# Design review: an antibody Fv against a Bacillota monooxygenase

The target was a monooxygenase from Bacillota, possibly a single domain of it.

Target sequence: MNKGTAEGEKQMTVAEAIREYVNETEGLEFYEQEPEKGLGILVKGDNSYMETIMNLTKYFDDHNVDDVNMELEGMYVECQGDDTIVYFPELEAQL

Starting Fv, numbered sequentially along each chain: VH: QVQLVQSGAEVKKPGASVKVSCKASGYTFTDYGIHWVRQAPGQGLEWMGYIFPGNGKAKYNEKFKGKATMTSDTSASTAYMELSSLRSDDTAVYYCARLFTGLSSGFAYWGQGTTVTVSS VL: DIVMTQSPSTLSASVGDRVTITCKASQSVLDLLAWYQQKPGKAPKLLISDASTLQSGVPSRFSGSGSGTEFTLTISSLQPDDFATYFCQQLMGPTKTFGQGTKLEIK

The two are predicted to dock like this:
Amino acid sequence: MNKGTAEGEKQMTVAEAIREYVNETEGLEFYEQEPEKGLGILVKGDNSYMETIMNLTKYFDDHNVDDVNMELEGMYVECQGDDTIVYFPELEAQL
Amino acid sequence: QVQLVQSGAEVKKPGASVKVSCKASGYTFTDYGIHWVRQAPGQGLEWMGYIFPGNGKAKYNEKFKGKATMTSDTSASTAYMELSSLRSDDTAVYYCARLFTGLSSGFAYWGQGTTVTVSS
Amino acid sequence: DIVMTQSPSTLSASVGDRVTITCKASQSVLDLLAWYQQKPGKAPKLLISDASTLQSGVPSRFSGSGSGTEFTLTISSLQPDDFATYFCQQLMGPTKTFGQGTKLEIK
Repeated sequence: MNKGTAEGEKQMTVAEAIREYVNETEGLEFYEQEPEKGLGILVKGDNSYMETIMNLTKYFDDHNVDDVNMELEGMYVECQGDDTIVYFPELEAQL
Repeated sequence: QVQLVQSGAEVKKPGASVKVSCKASGYTFTDYGIHWVRQAPGQGLEWMGYIFPGNGKAKYNEKFKGKATMTSDTSASTAYMELSSLRSDDTAVYYCARLFTGLSSGFAYWGQGTTVTVSS
Repeated sequence: DIVMTQSPSTLSASVGDRVTITCKASQSVLDLLAWYQQKPGKAPKLLISDASTLQSGVPSRFSGSGSGTEFTLTISSLQPDDFATYFCQQLMGPTKTFGQGTKLEIK
């Protein structure tokens, strides 16, 4: 959220940005069943994985997120039926 | 300009160990993982794992757990891979590599390779 | 691990030919697939990321297509510089596996 000039906005971490994005976005949920795999995001079947990644990238840009690649390393994906689970192993699981 | 420069070729006897280095420049070293890929003579490419210098933690292809140890030295912008208990079938070229971005699928940056030869 | 299988293993072609190389995955990898070119004694060079995104500095005669389990690399008009070995790689799973390679030889 931008409450003033862009220069005055508090900078978000990657972890904060991902968590806020998931909380704000219908069709995304935290996937908490496998916490040893890091932060998991369930992309429900009506949502596109590619569109979700594109929108997340834009969200990072809009919020001037630093160190984007630092916490995304090792990202991997599992299909679960029509749903997709994205894991960020360098981030802590949502609990 | 991103650049990965590896240490020179090594010749080792079975049972020894070797430590290959990969010095990074042209970007913030702690922002990206360094991946390791091996290529045995006349063979294809095999992903071994990565070290993430930002937190100092490595993730391994299960095949190489116990064989490879990946570390980094952030003050030197250098990643390392140590191979232990060398056998002749560890003879290969070992590459370090970095993704283009954390969300892209592909290693855009590669070291020149380090040839490790294990022979009695 | 997700197994990547390339075909053919060796391809003989002439300058000017249109060539295609196929990569099949043992399960869906969405579009999380890269293509590389490797010449003898050199590191691999990234040609295509995310199944179809051409990397900067790569000639436009290279293209990638496909999603899910089947992918193709196409060279529309083969040039002398294109004789090399080509690898695909999936980046969907936690282990980032490569195909076994396709050697493209001059006929």

All structures and binding effects described here were inferred by computation, and none was measured.

## 1. Heavy G33→A

The predicted interaction between the target and the heavy G33→A mutant suffered. In the parent, this CDR-H1 glycine made a backbone hydrogen bond to target E73. The mutant could not be placed reliably, but even a methyl group may have crowded that close approach.

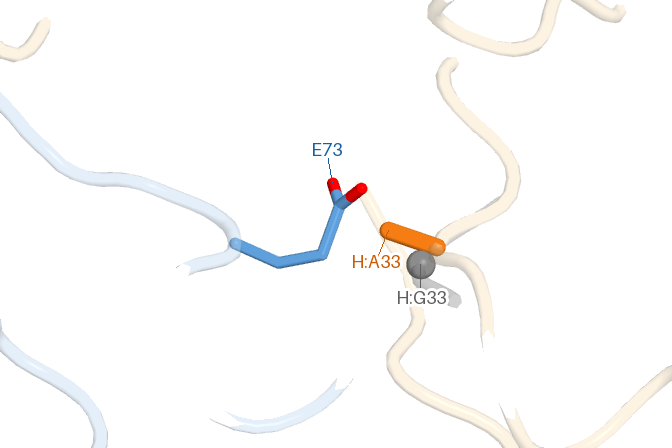
Heavy G33→A beside target E73, with the old residue gray, the new one orange and the target blue. These views use one predicted model apiece and draw its polar contacts as dashes; a bond that most other predictions lack is treated as absent in the text.

## 2. Heavy H35→Q/Y50→R

It seemed that heavy H35→Q/Y50→R left predicted affinity far lower. Heavy H35 had hydrogen-bonded to target E73, while heavy Y50 lay against target E73 and G74 and hydrogen-bonded to E90. Arginine might have complemented these acids, but no dependable structure emerged, and neither mutation could be blamed alone.

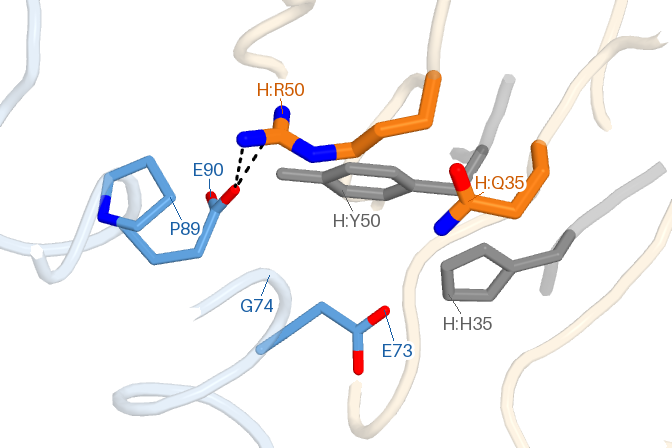
Heavy H35→Q/Y50→R with target E73, G74, P89 and E90.

## 3. Light M92→F

With light M92→F, the binder's modelled hold on the target loosened. The CDR-L3 methionine had shared a backbone-to-backbone hydrogen bond with target V77 and rested against V77 and E78. The mutant's geometry was uncertain; a rigid ring may have fitted less easily than the flexible methionine.

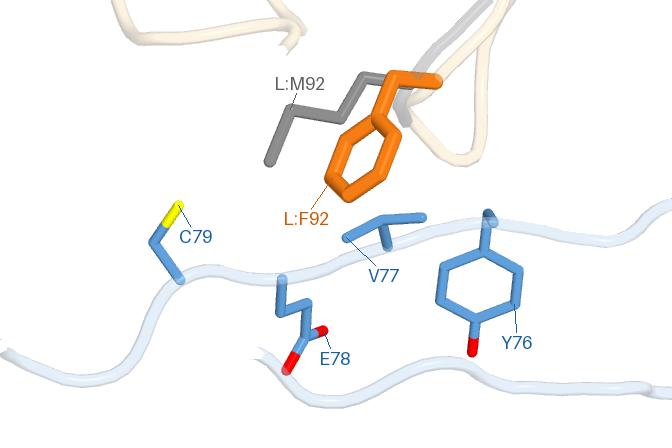
Light M92→F laid onto the parent's pose, near target Y76, V77, E78 and C79.

## 4. Light M92→Y

The computed interaction of the light M92→Y mutant with the target suffered badly. Whether the backbone bond to target V77 survived could not be determined. A second aromatic setback suggested that this position had little room for a ring.

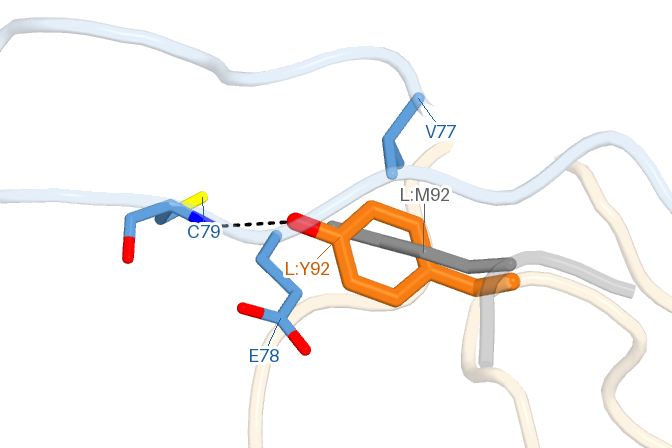
Light M92→Y with target V77, E78 and C79.

## 5. Heavy G33→D/T101→H

Heavy G33→D/T101→H appeared to leave predicted affinity much lower. Heavy G33 had bonded to target E73, whereas heavy T101 in CDR-H3 only grazed target N69. An aspartate beside E73 could have added both crowding and repulsion, but the mutations were not separated and the complex was poorly defined.

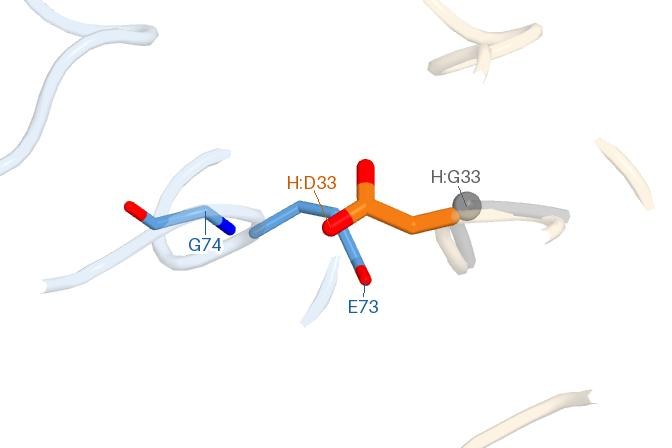
Heavy G33→D laid onto the parent's pose, beside target E73 and G74.

## 6. Light L32→W

With light L32→W, the predicted grip on the target weakened. The CDR-L1 leucine had made hydrophobic contact with target Y49 and V77. Tryptophan was perhaps too large for that patch, although its placement remained unresolved.

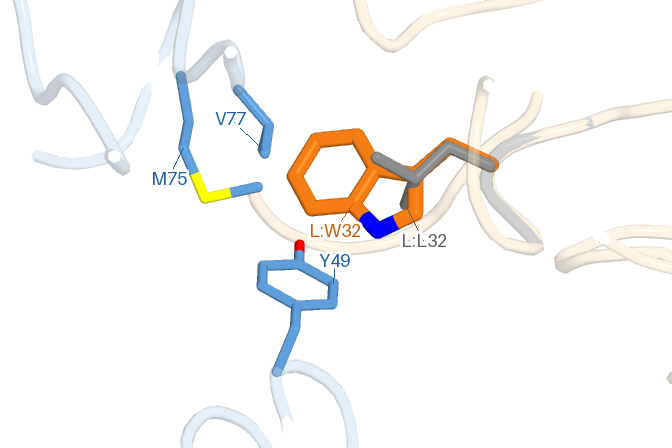
Light L32→W superimposed on the parent's pose, with target Y49, M75 and V77.

## 7. Heavy D31→N

The modelled interaction between the target and the heavy D31→N mutant was essentially unaffected. Asparagine kept the backbone hydrogen bond with target M70 and removed a negative charge near target D67. That repulsion apparently cost little, and the starting design remained the parent.

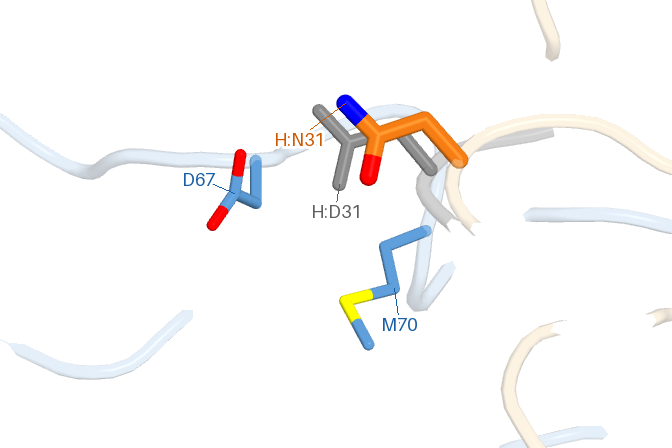
Heavy D31→N with target D67 and M70.

## 8. Light M92→A

Light M92→A seemed to leave predicted affinity higher, and this mutant became the parent. Alanine gave up methionine's packing against target V77 and E78 but kept the backbone bond to V77, while light L30 gained contact with that same valine. The small side chain may have let the light-chain loops settle more comfortably.

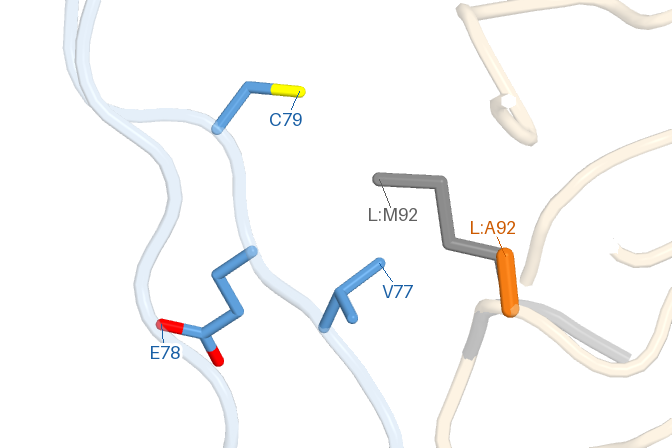
Light M92→A with target V77, E78 and C79.

## 9. Light G93→I/K96→Y

With light G93→I/K96→Y, the computed hold loosened sharply. Light G93 had only brushed target Y76, and light K96 had hydrogen-bonded to the backbone of target M75. Added bulk in CDR-L3 or loss of that bond could have been responsible; no trustworthy structure was available to distinguish them.

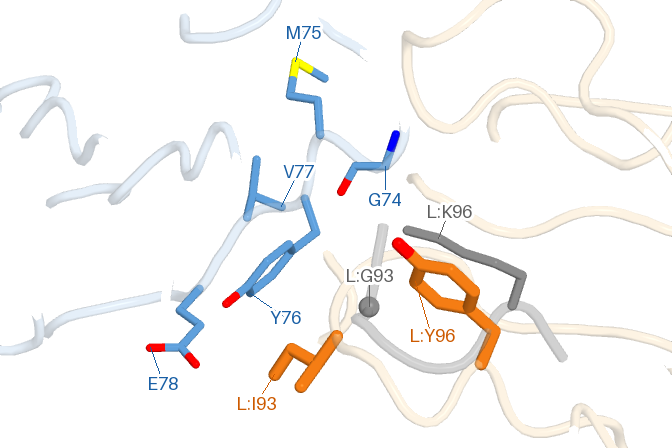
Light G93→I/K96→Y along target G74 to E78.

## 10. Light G93→V

The predicted interaction of the light G93→V mutant with the target deteriorated greatly. Glycine's marginal contact with target Y76 did not explain so large a loss, and the mutant had no reliable pose. The loop may have needed glycine's small size or backbone freedom, which would also fit mutant 9.

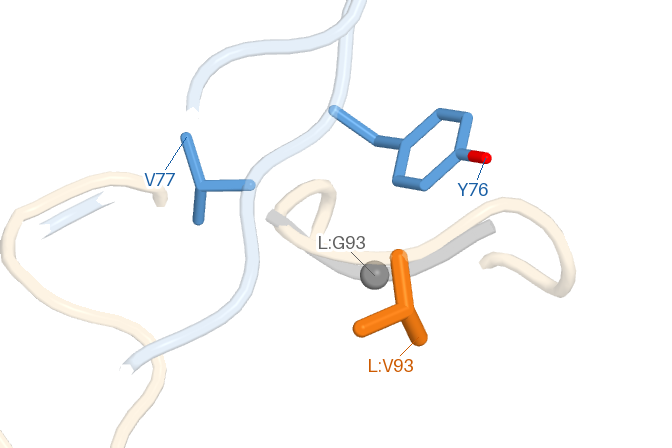
Light G93→V with target Y76 and V77.

## 11. Heavy H35→K

Heavy H35→K left expected affinity about where it was and was not carried forward. The hydrogen bond to target E73 became a salt bridge. Heavy K57 also paired with target E90, and heavy F52 and L103 gained packing against target N69 and I53, respectively. Heavy D31 lost both its unfavorable proximity to target D67 and its backbone bond with target M70, so gains and losses may have cancelled.

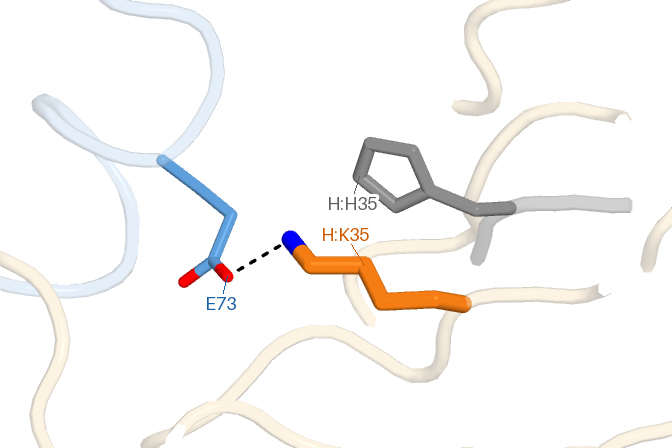
Heavy H35→K with target E73.

## 12. Heavy G33→K

With heavy G33→K, the modelled hold became far looser. Lysine offered a charge complementary to target E73, glycine's hydrogen-bond partner, yet yielded no credible bound arrangement. Space probably mattered more here than charge.

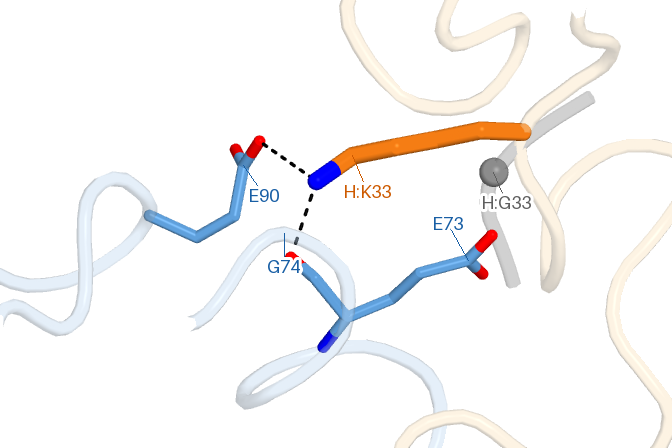
Heavy G33→K with target E73, G74 and E90.

## 13. Heavy D31→L/N55→T

The computed interaction between the target and the heavy D31→L/N55→T mutant benefited, and both mutations joined light A92 in the parent. Leucine removed the charge near target D67 and exchanged backbone bonding and packing with target M70 for a backbone bond to target N69. In CDR-H2, threonine gave up asparagine's hydrogen bond to target E90 and settled against M70.

Nearby, heavy K57 formed a salt bridge with target E90, heavy F52 met target N69, and heavy L99 met target E73. Heavy Y32 lost its bond to target N69, and heavy Y50 lost its contacts with target E73 and E90. The gain may have come from this wider rearrangement, and neither mutation could be credited alone.

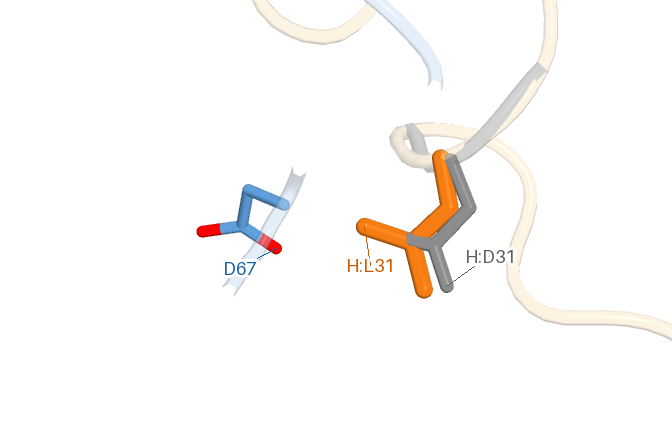
Heavy D31→L near target D67, with the previous binder laid onto the new pose.

## 14. Light A92→V

It appeared that light A92→V left predicted affinity far lower. Alanine had maintained the backbone bond with target V77, but the valine mutant could not be positioned with confidence. Alongside the aromatic mutants, this suggested that the site accommodated branching or rings less well than a small or flexible side chain.

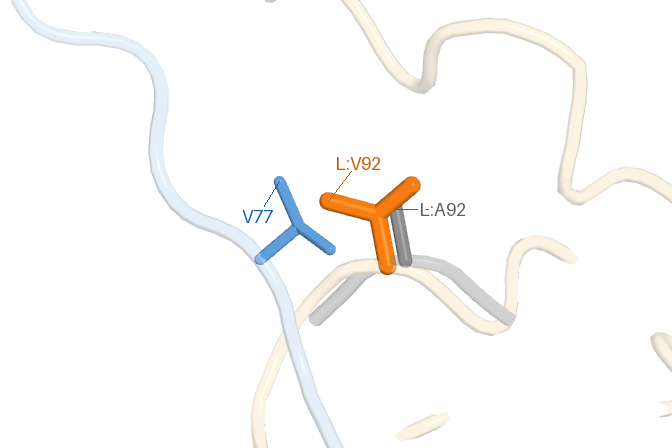
Light A92→V with target V77.

## 15. Light K96→E

With light K96→E, the predicted hold slackened. In this parent the lysine only skimmed target M75 and Y76, and glutamate made no consistent contact. Heavy Y32 regained its bond to target N69, and heavy Y50 and F52 gained packing on target E73. However, heavy L31, T55 and K57 lost their respective contacts with target N69, M70 and E90. An extra negative charge may have unsettled the fit to this acidic surface.

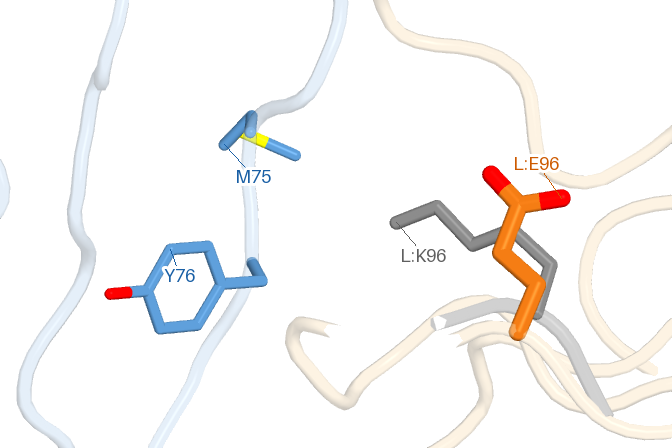
Light K96→E with target M75 and Y76.

## 16. Heavy G33→R

The modelled interaction of the heavy G33→R mutant with the target suffered severely. Its contacts could not be established. Like alanine, aspartate and lysine, arginine probably obstructed the backbone's approach to target E73.

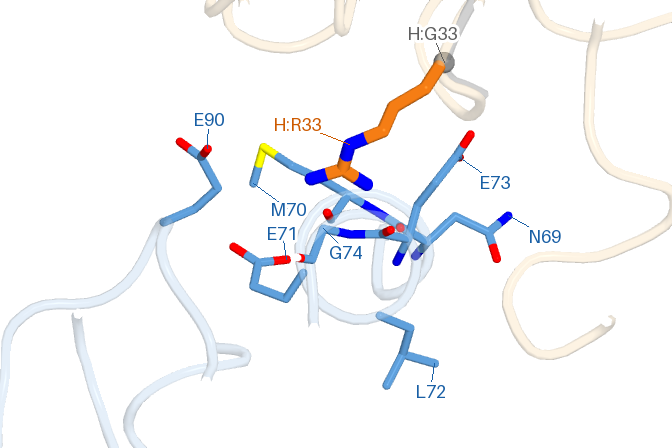
Heavy G33→R laid onto the parent's pose, with target N69 to G74 and E90.

## 17. Heavy G102→L

Heavy G102→L seemed to leave predicted affinity far higher, and it was kept. The parent's CDR-H3 glycine had scarcely reached target N69, L72 and E73, whereas leucine packed against them, plausibly filling vacant space along this helical surface. Heavy Y50 and F52 gained contact with target E73, as did heavy K57 with target M70. These gains apparently outweighed the packing lost between heavy L99 and target E73, and between heavy L103 and target I53 and L72.

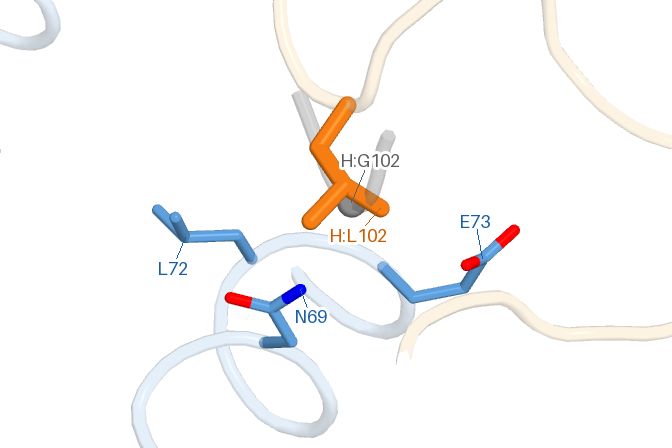
Heavy G102→L with target N69, L72 and E73.

## The highest-ranked design

Mutant 17, carrying heavy D31→L/N55→T/G102→L and light M92→A, ranked best. Its predicted binding was far better than the starting design's, and its interface was modelled with confidence.

Final sequence: VH: QVQLVQSGAEVKKPGASVKVSCKASGYTFTLYGIHWVRQAPGQGLEWMGYIFPGTGKAKYNEKFKGKATMTSDTSASTAYMELSSLRSDDTAVYYCARLFTLLSSGFAYWGQGTTVTVSS VL: DIVMTQSPSTLSASVGDRVTITCKASQSVLDLLAWYQQKPGKAPKLLISDASTLQSGVPSRFSGSGSGTEFTLTISSLQPDDFATYFCQQLAGPTKTFGQGTKLEIK

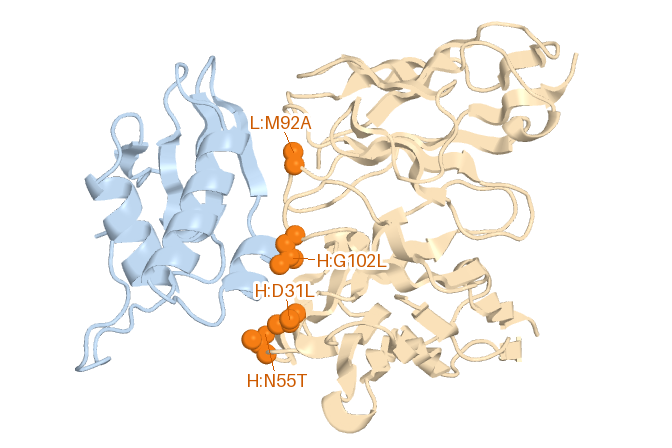
The final complex, with the target pale blue, the binder pale orange and side chains that differ from the start as orange spheres.

## What this target wants from a binder

The predictions favored a heavy chain built around target N69 to E73. Heavy G33 and H35 hydrogen-bonded to target E73, the rings of heavy Y50 and F52 lay against it, and leucine at heavy 102 supplied hydrophobic bulk. Lysine served about as well as histidine at heavy 35. Uncharged heavy L31 and T55 were favored as a pair, and positive heavy K57 and K59 formed salt bridges with target E90.

On the light chain, the predictions favored a small alanine at 92, backbone-bonded to target V77, with glycine retained at 93. Light L30 and L32 covered target Y49, and light P94 rested on target Y76.

The models argued against replacing heavy G33 or light G93, and against aromatics or valine at light 92, tryptophan at light 32, glutamate at light 96 and the heavy H35→Q/Y50→R pair. Added bulk was favored where it apparently had space to fill, and disfavored beside the backbone bonds at heavy 33 and light 92.